User: The target is a SnoaL-like domain-containing protein from Sphingomonadaceae, and the binder is an 81-residue minibinder.
Target sequence: MATAPQSTGIDRAISADDRWKLHDLVSEHWARVDRISSGCASEFYEADATMRIGALVRDGQTSISEYFADRRNQEDESGRRTRHAISGLVVSATDADACALRFLAVVHAGTGDLPFSSGPPATIADFTATCRRQCDGRWLITDIHAAVIFVGPGAASHAK
Starting binder sequence: LFFPDADSLESALQAFARAARRAERRRSSGGGGGSADDEVLLARAADQLLRRFARSDSASRLSSEDRDLIELAEEYMLFMV

Predicted complex (target, then binder):
Amino acid sequence: MATAPQSTGIDRAISADDRWKLHDLVSEHWARVDRISSGCASEFYEADATMRIGALVRDGQTSISEYFADRRNQEDESGRRTRHAISGLVVSATDADACALRFLAVVHAGTGDLPFSSGPPATIADFTATCRRQCDGRWLITDIHAAVIFVGPGAASHAK
Amino acid sequence: LFFPDADSLESALQAFARAARRAERRRSSGGGGGSADDEVLLARAADQLLRRFARSDSASRLSSEDRDLIELAEEYMLFMV
């Protein structure tokens, strides 16, 4: 009499190490956008990833990389800088190598010389994302969506 | 769910253009920053325009001026976050 191995729902749990990797991913992604660290945030996206900001869609890592490059160029021209204060990150397993993320971003922006005057946030957005574990154990974003909930003064004052 | 003709692409283009001109006039008149109400209206108009554009089959028939408005709305949304 032999028993077959039984697949269980326990495999859907994200390990503690994976949770720290996903927290580091989100933190480093926004640190690159905010110029706290070097490099491009597009490196955290799969080749076929999708980025959405409200109704705007960018399909594929190449298009997403172009957005981050354009953002950096416009910031260099205008002197605009941002900080994304990230909070409330929740990680949920959706498959053995896949997860969903949700978090809040409070965005502050300023232009000119540091330090900037403080003020209300430029934007508050609810983020959702999906990620996939790669064969080397890194996690990459497969889909990310920003739902803009609050818009304040200077949210996009650099319009050409 | 399908939205009525009042949300047509042409109507959305006009609404965004009006919101963008209003925001530009406020900045040019030198009163300080724009108002939060103007930013909300502009964000809403940009989002509506892009939503309607994504559902439209007429993208190849847009004038160069209308394509410029689409690109401006895209930039606005991208840099809002």
Structures and binding changes alike are a computational model's predictions; none of them has been observed in an experiment. The first candidate carries Ser35→Thr, in the loop just before the binder's helix 2. Is it an improvement over the parent for binding the target?

Model: Ser35 makes no steady contact with the target. No, the candidate is predicted to be on par, so the starting design stays the parent. Thr35 makes no steady contact either. The substitution swaps one small hydroxyl-bearing residue for another, away from the interface, which probably explains why so little changes.

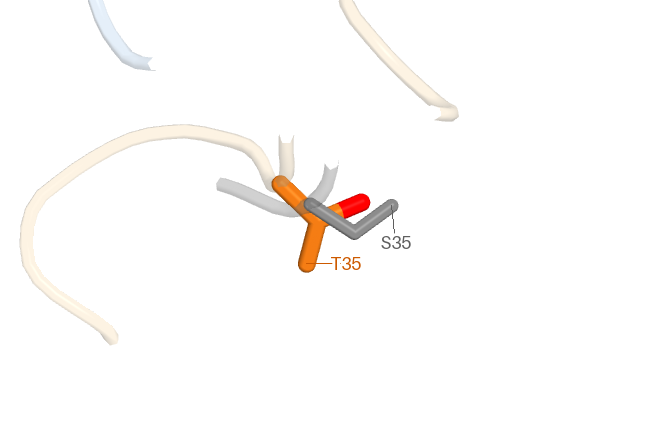
Ser35→Thr on the binder, with the old side chain in gray and the new one in orange; target residues would be blue, but none is close enough to be drawn. Throughout, dashed lines are the polar contacts of just the one model drawn; some don't hold up in repeat predictions, and the text doesn't count them.

User: Next is Arg52→His, in helix 2. Should it go into the affinity-maturation round?

Model: Arg52 has no steady contact with the target. The substitution is optional, since predicted binding seems unaffected, and the parent is unchanged. His52 doesn't touch the target either. Positive charge is reduced here, but apparently too far from the target to matter.

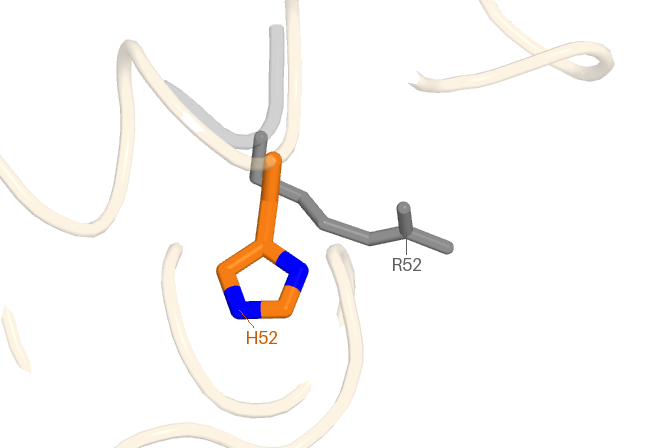
Arg52→His on the binder, with no target residue close enough to be drawn.

User: Now a pair: Leu50→Val in helix 2 and Met80→Gln near the end of helix 3. What is the expected affinity change?

Model: Leu50 packs against the target's Ala55 and Leu56. Met80 lies against target Val148, and its backbone hydrogen-bonds to target Thr123. The expected change is none to speak of, so the parent stands. Val50 keeps both of its neighbors. Gln80 keeps the backbone bond but loses Val148, perhaps because a polar side chain has less to gain beside a hydrophobic one. The binder's Arg51 now packs on target Ala55, which may compensate, but a paired test can't show that.

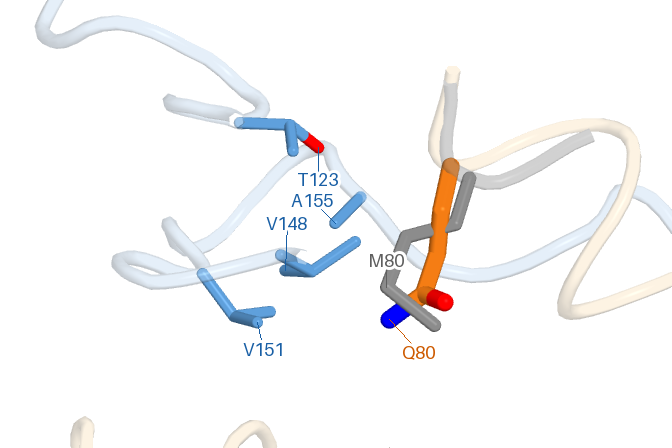
Met80→Gln on the binder, with target residues Thr123, Val148, Val151 and Ala155.

User: The next candidate combines Glu75→Arg and Phe79→Met, both in helix 3. Is binding lost?

Model: Glu75 makes only glancing contact with the target's Gln74 and Lys160, while Phe79 packs against its Asp70, Arg71, Gln74 and His158. No, binding is predicted to be gained, and this candidate becomes the parent. The side chain of Arg75 now hydrogen-bonds to the backbone of target Lys160. Met79 leaves Asp70, keeps the other three neighbors and adds target Ala159. Elsewhere, the side chains of the binder's Arg27 and Glu39 pick up hydrogen bonds to the backbone of target Ser157 and Ala156. The new bond from Arg75 may contribute, but the two substitutions came together and neither can be given the credit.

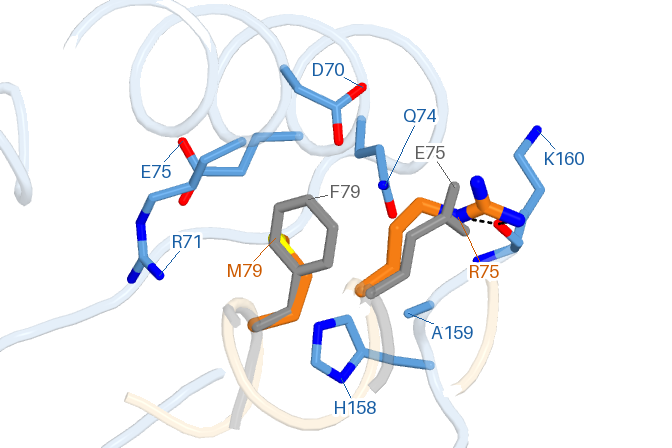
Glu75→Arg and Phe79→Met on the binder, with target residues including Arg71, Gln74, His158, Ala159 and Lys160.

User: From that parent, take Arg75→Lys with Leu78→Met, again in helix 3. Does the pair leave binding intact?

Model: Arg75 holds the backbone of target Lys160. Leu78 packs on the target's Leu56, Arg58 and Tyr67, and its backbone hydrogen-bonds to Tyr67. Yes, and the pair is predicted to improve binding, so it becomes the new parent. Lys75 keeps the bond to Lys160. Met78 keeps the backbone bond and the packing on Tyr67, but exchanges Leu56 and Arg58 for target Asp70 and Arg71. Methionine's flexible side chain may suit this mixed surface, though the test doesn't separate it from the lysine.

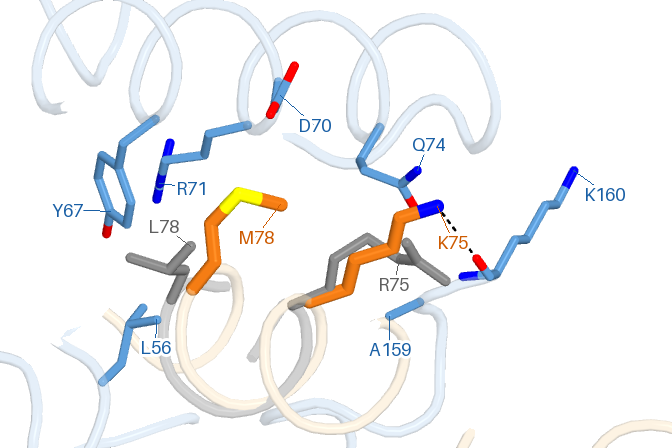
Arg75→Lys and Leu78→Met on the binder, with target residues including Leu56, Tyr67, Asp70, Arg71 and Lys160.

User: The next pair is Met78→Leu and Val81→Glu, the latter at the binder's last residue. Does it improve binding to the target?

Model: Met78 has the contacts just described. Val81 packs on the target's Ile53 and Phe127, and its backbone hydrogen-bonds to target Arg71 and His84. No, binding is predicted to become far worse, and the parent is kept. Leu78 returns to target Leu56 and gives up Asp70 and Arg71. Glu81 retains all of Val81's contacts and even adds a hydrogen bond to target Tyr67, while the binder's Glu39 loses its hold on target Pro153 and Gly154. A likely problem is the negative charge set beside hydrophobic Ile53 and Phe127, but the pair doesn't show how much each substitution costs.

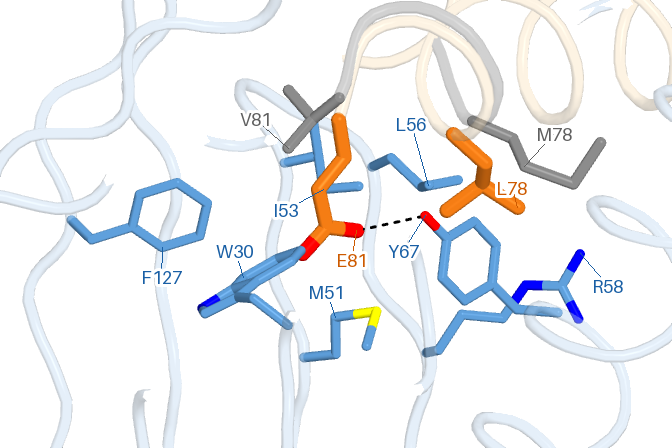
Met78→Leu and Val81→Glu on the binder, with target residues including Ile53, Leu56, Tyr67 and Phe127.

User: Consider Glu39→Arg in helix 2 together with Met79→Arg in helix 3. Is this candidate an improvement over the parent?

Model: Glu39 sits on the target loop from Gly152 to Ser157, packing along it and hydrogen-bonding through its side chain to the backbone of Gly154, Ala156 and Ser157, and to the side chain of Ser157. Met79 packs on target Arg71 and Gln74. No, the candidate is predicted to be a step backward, so the parent stays. Arg39 still bonds to the loop, now at the backbone of Pro153 and Ala155. Arg79 keeps Gln74, loses Arg71 and comes close to target Arg80. That meeting of like charges may be part of the cost, but this pair alone can't settle it.

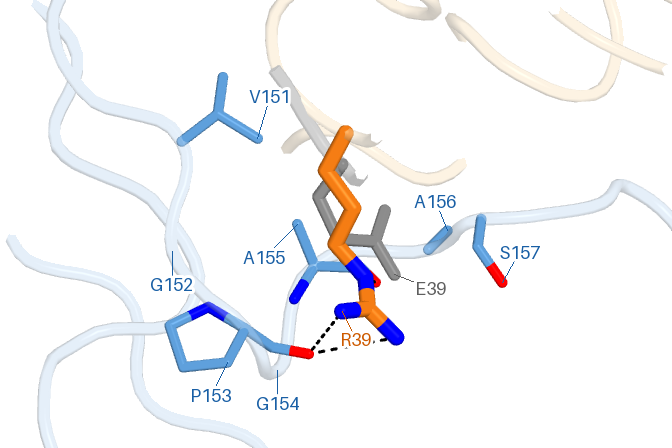
Glu39→Arg on the binder, with target loop residues Val151 to Ser157.

User: What about Leu50→Phe and Arg51→Leu, neighbors in helix 2? Should they go into the affinity-maturation round?

Model: Leu50 packs on target Ala55 and Leu56, and Arg51 only grazes Ala55. No, the pair seems to undermine predicted binding, and the parent is retained. Yet Phe50 touches the same two residues, Leu51 packs more firmly on Ala55, and the binder's Glu74 gains a salt bridge with target Arg58. The one loss is the contact between the binder's Met80 and target Ala156. These contacts don't account for the decline.

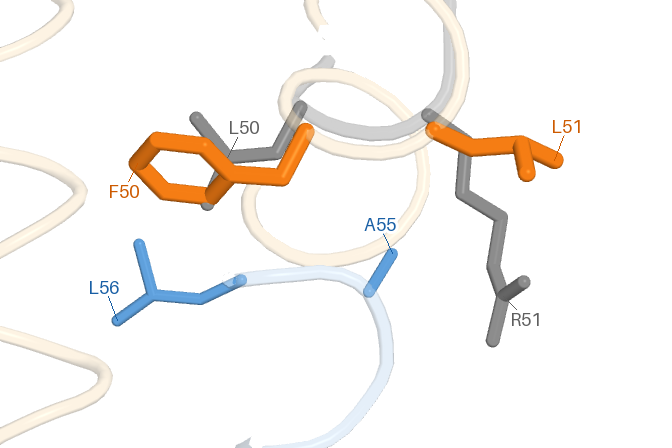
Leu50→Phe and Arg51→Leu on the binder, with target residues Ala55 and Leu56.

User: Another helix 2 pair: Ala36→Val and Leu50→Ile. What is the expected affinity change?

Model: Ala36 packs on target Pro153, and Leu50 on target Ala55 and Leu56. None to speak of is expected, and the parent doesn't change. Val36 and Ile50 keep exactly those neighbors. Both substitutions preserve hydrophobic character with little change in size, which fits the flat prediction.

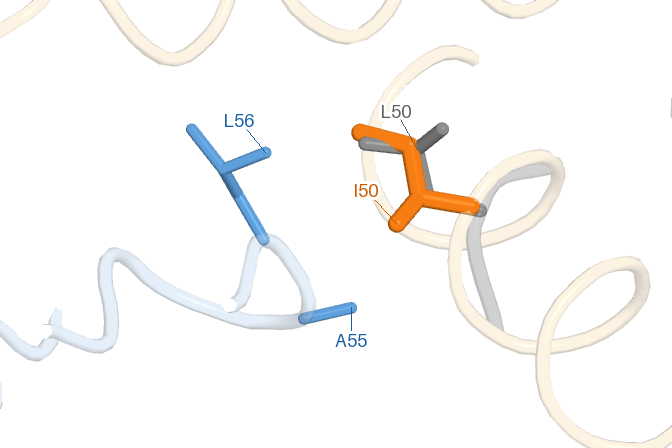
Leu50→Ile on the binder, with target residues Ala55 and Leu56.

User: Now two larger aromatics: Leu50→Tyr in helix 2 and Met77→Trp in helix 3. Is binding lost?

Model: Leu50 has the same two neighbors as before, and Met77 packs on target Ile53 and Leu56. Yes, binding is predicted to decline, and by a wide margin, so the parent holds. Tyr50 still touches Ala55 and Leu56, while Trp77 adds target Gly54 and Val148 to Met77's contacts. More contact has not meant better predicted binding. The added bulk may strain the fit, but the contacts don't show it, and the two substitutions can't be told apart.

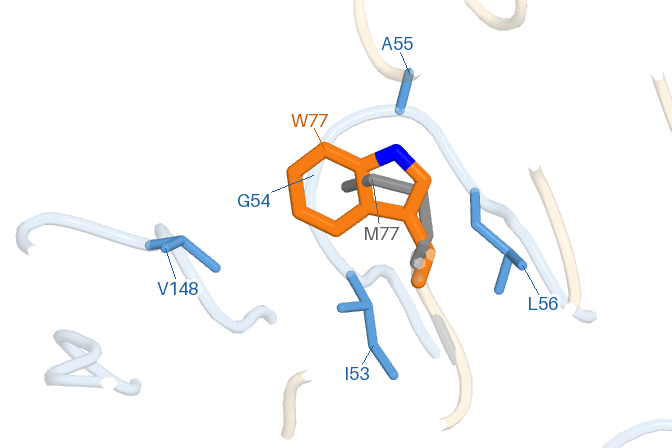
Met77→Trp on the binder, with target residues Ile53, Gly54, Ala55, Leu56 and Val148.

User: Gln48→Asp, in helix 2, comes by itself. Does it leave binding intact?

Model: Gln48 makes no steady contact with the target. Yes, predicted binding is essentially untouched, and the parent remains. Asp48 makes no steady contact either, so the new negative charge probably has little nearby to act on.

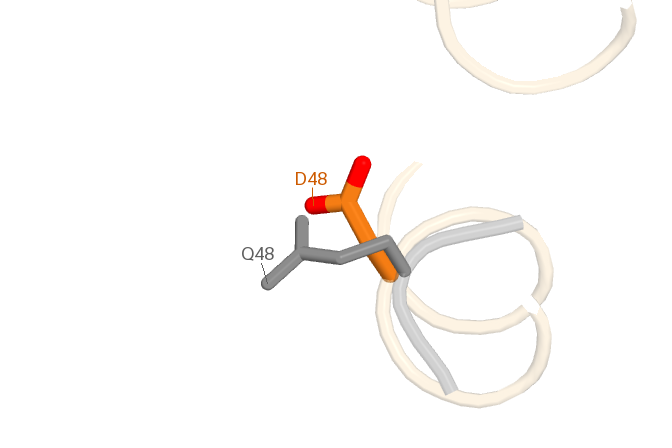
Gln48→Asp on the binder, with no target residue close enough to be drawn.

User: Glu39→Arg returns, this time without a partner. Does it improve binding to the target?

Model: Glu39 grips the target's 152–157 loop as before. No, the substitution is predicted to be roughly neutral, so the parent is not replaced. Arg39 hydrogen-bonds to the backbone of target Pro153 and Ala155, though the binder's Ala36 and Tyr76 lose some packing nearby. Either long, polar side chain can apparently bond to this loop. The result also bears on the earlier pair: with Glu39→Arg neutral alone, Met79→Arg looks the likelier source of that predicted decline, unless the two interact.

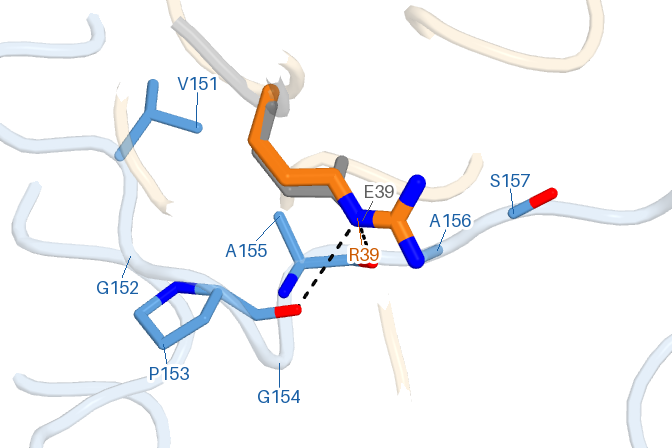
Glu39→Arg as a single substitution on the binder, with target loop residues Val151 to Ser157.

User: The next candidate joins Leu50→Tyr with Met80→Tyr. Is it an improvement over the parent?

Model: Leu50 packs on target Ala55 and Leu56. Met80 now packs on target Ala155 and Ala156, with its backbone still bonded to Thr123. No, the model predicts a large step backward, and the parent stays in place. Both tyrosines keep the old contacts, and Tyr80 adds packing on Thr123. However, the binder's Glu39 loses its contacts with target Pro153 and Gly154. Bulk may again be to blame. Leu50→Tyr has now appeared in two poor pairs, which raises suspicion without isolating it.

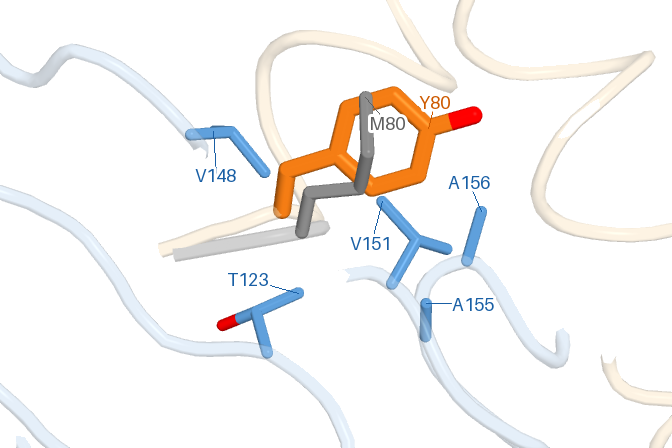
Met80→Tyr on the binder, with target residues Thr123, Val148, Val151, Ala155 and Ala156.

User: A single change in helix 3: Tyr76→Val. Should it go into the affinity-maturation round?

Model: Tyr76 packs on the target's Ala156, Ser157 and Ala159. Yes, it seems to boost predicted binding, and the candidate becomes the parent. Val76 keeps both alanines and lets go of Ser157. The binder's Glu39 gains a side-chain bond to the backbone of target Ala155, and its Leu42 now packs on Ala156. A small hydrophobic side chain probably suits these small alanines better than a bulky ring. Here the substitution stands alone, so the predicted gain is its own.

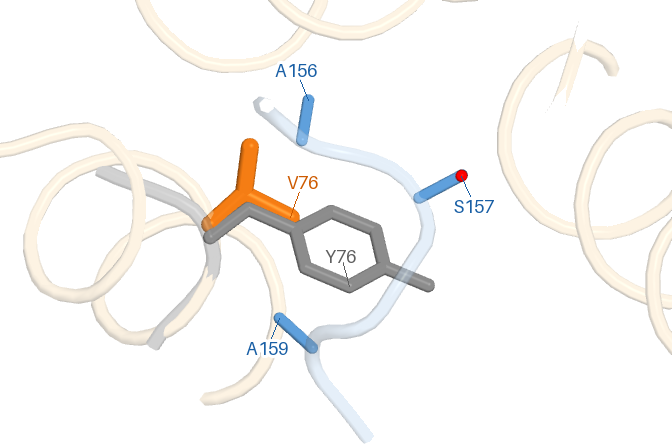
Tyr76→Val on the binder, with target residues Ala156, Ser157 and Ala159.

User: Then Leu41→Ile, in helix 2. What is the expected affinity change?

Model: Leu41 makes no steady contact with the target. No real change is expected, and the parent carries on. Ile41 is equally out of contact, and it is a hydrophobic residue of the same size, so a flat prediction is unsurprising.

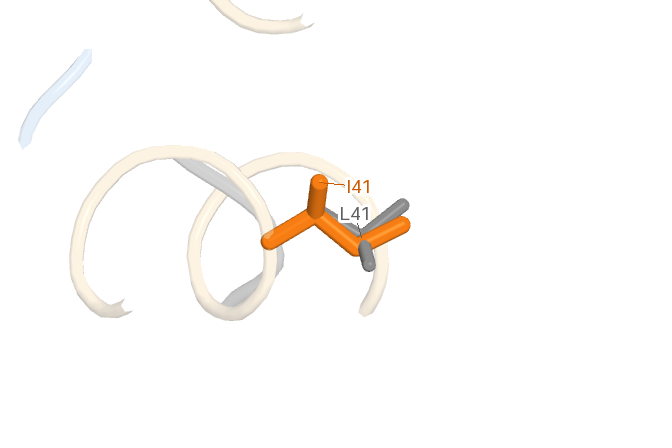
Leu41→Ile on the binder, with no target residue close enough to be drawn.

User: And Ala43→Val, also in helix 2. Is binding lost?

Model: Ala43 only brushes target Val151 and Ala156. No, predicted binding is preserved, at about the parent's level, so the parent is kept. Val43 packs properly on Val151, as a larger hydrophobic side chain might. Meanwhile the binder's Glu39 loses side-chain bonds to the backbone of target Gly154 and Ala155, which may cancel the benefit.

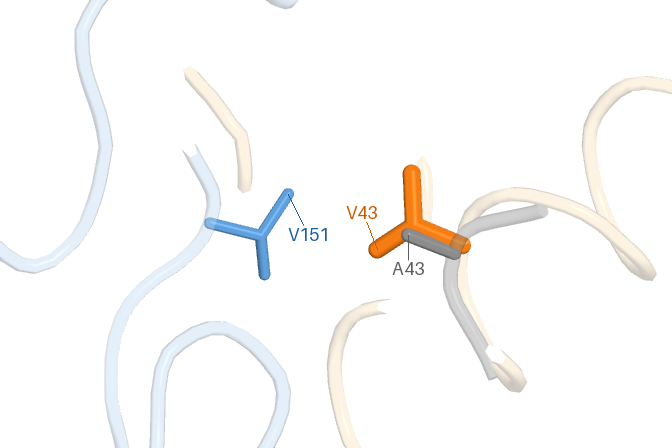
Ala43→Val on the binder, with target residue Val151.

User: Which design is the overall best, and how does it compare with the start?

Model: It is the parent that emerged from Tyr76→Val. It differs from the start by Glu75→Lys, Tyr76→Val, Leu78→Met and Phe79→Met, and it is predicted to bind far better. Whether it really binds is unknown.
Final binder sequence: LFFPDADSLESALQAFARAARRAERRRSSGGGGGSADDEVLLARAADQLLRRFARSDSASRLSSEDRDLIELAEKVMMMMV

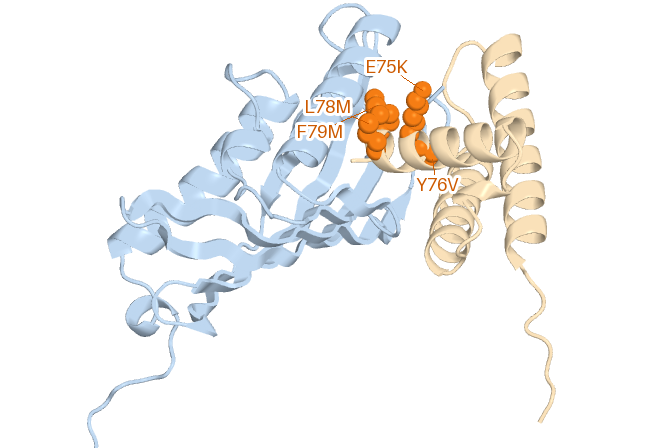
The whole final complex, with the target in pale blue, the binder in pale orange, and the side chains that differ from the start as orange spheres.

User: What, then, does this target want from a binder?

Model: The predictions favor a mostly hydrophobic end to helix 3, supported by polar side chains from helices 1 and 2 that hold the target's 153–157 loop.

On that loop, the binder's Arg27 and Glu39 hydrogen-bond to backbone. Position 39 needs a long side chain that can form such bonds, and arginine is predicted to do about as well as glutamate. Beside it, position 76 favors small and hydrophobic: valine over tyrosine is the clearest lesson, because it was tested alone.

Position 50 wants a modest aliphatic side chain against target Ala55 and Leu56. Valine and isoleucine appeared in neutral pairs, phenylalanine and tyrosine only in poorer ones. Methionine at 77 and 80 is also best left alone: tryptophan and tyrosine there came in pairs predicted to be far worse, while glutamine at 80 was tolerated in a neutral one.

Methionine at 78 and 79 came in with predicted gains, each alongside a change at 75, so its share is uncertain. Arginine at 79 is best avoided near target Arg71 and Arg80. Position 75 seems to favor a positive side chain that can reach the backbone of target Lys160, although that bond is not a steady feature of the final model. At 81, valine suits target Ile53 and Phe127, and a negative charge there looks risky.

Positions 35, 41, 48 and 52 lie out of contact, and the substitutions tried there are predicted to matter little. Above all, adding contacts is not enough: several candidates gained some and were still predicted to bind worse.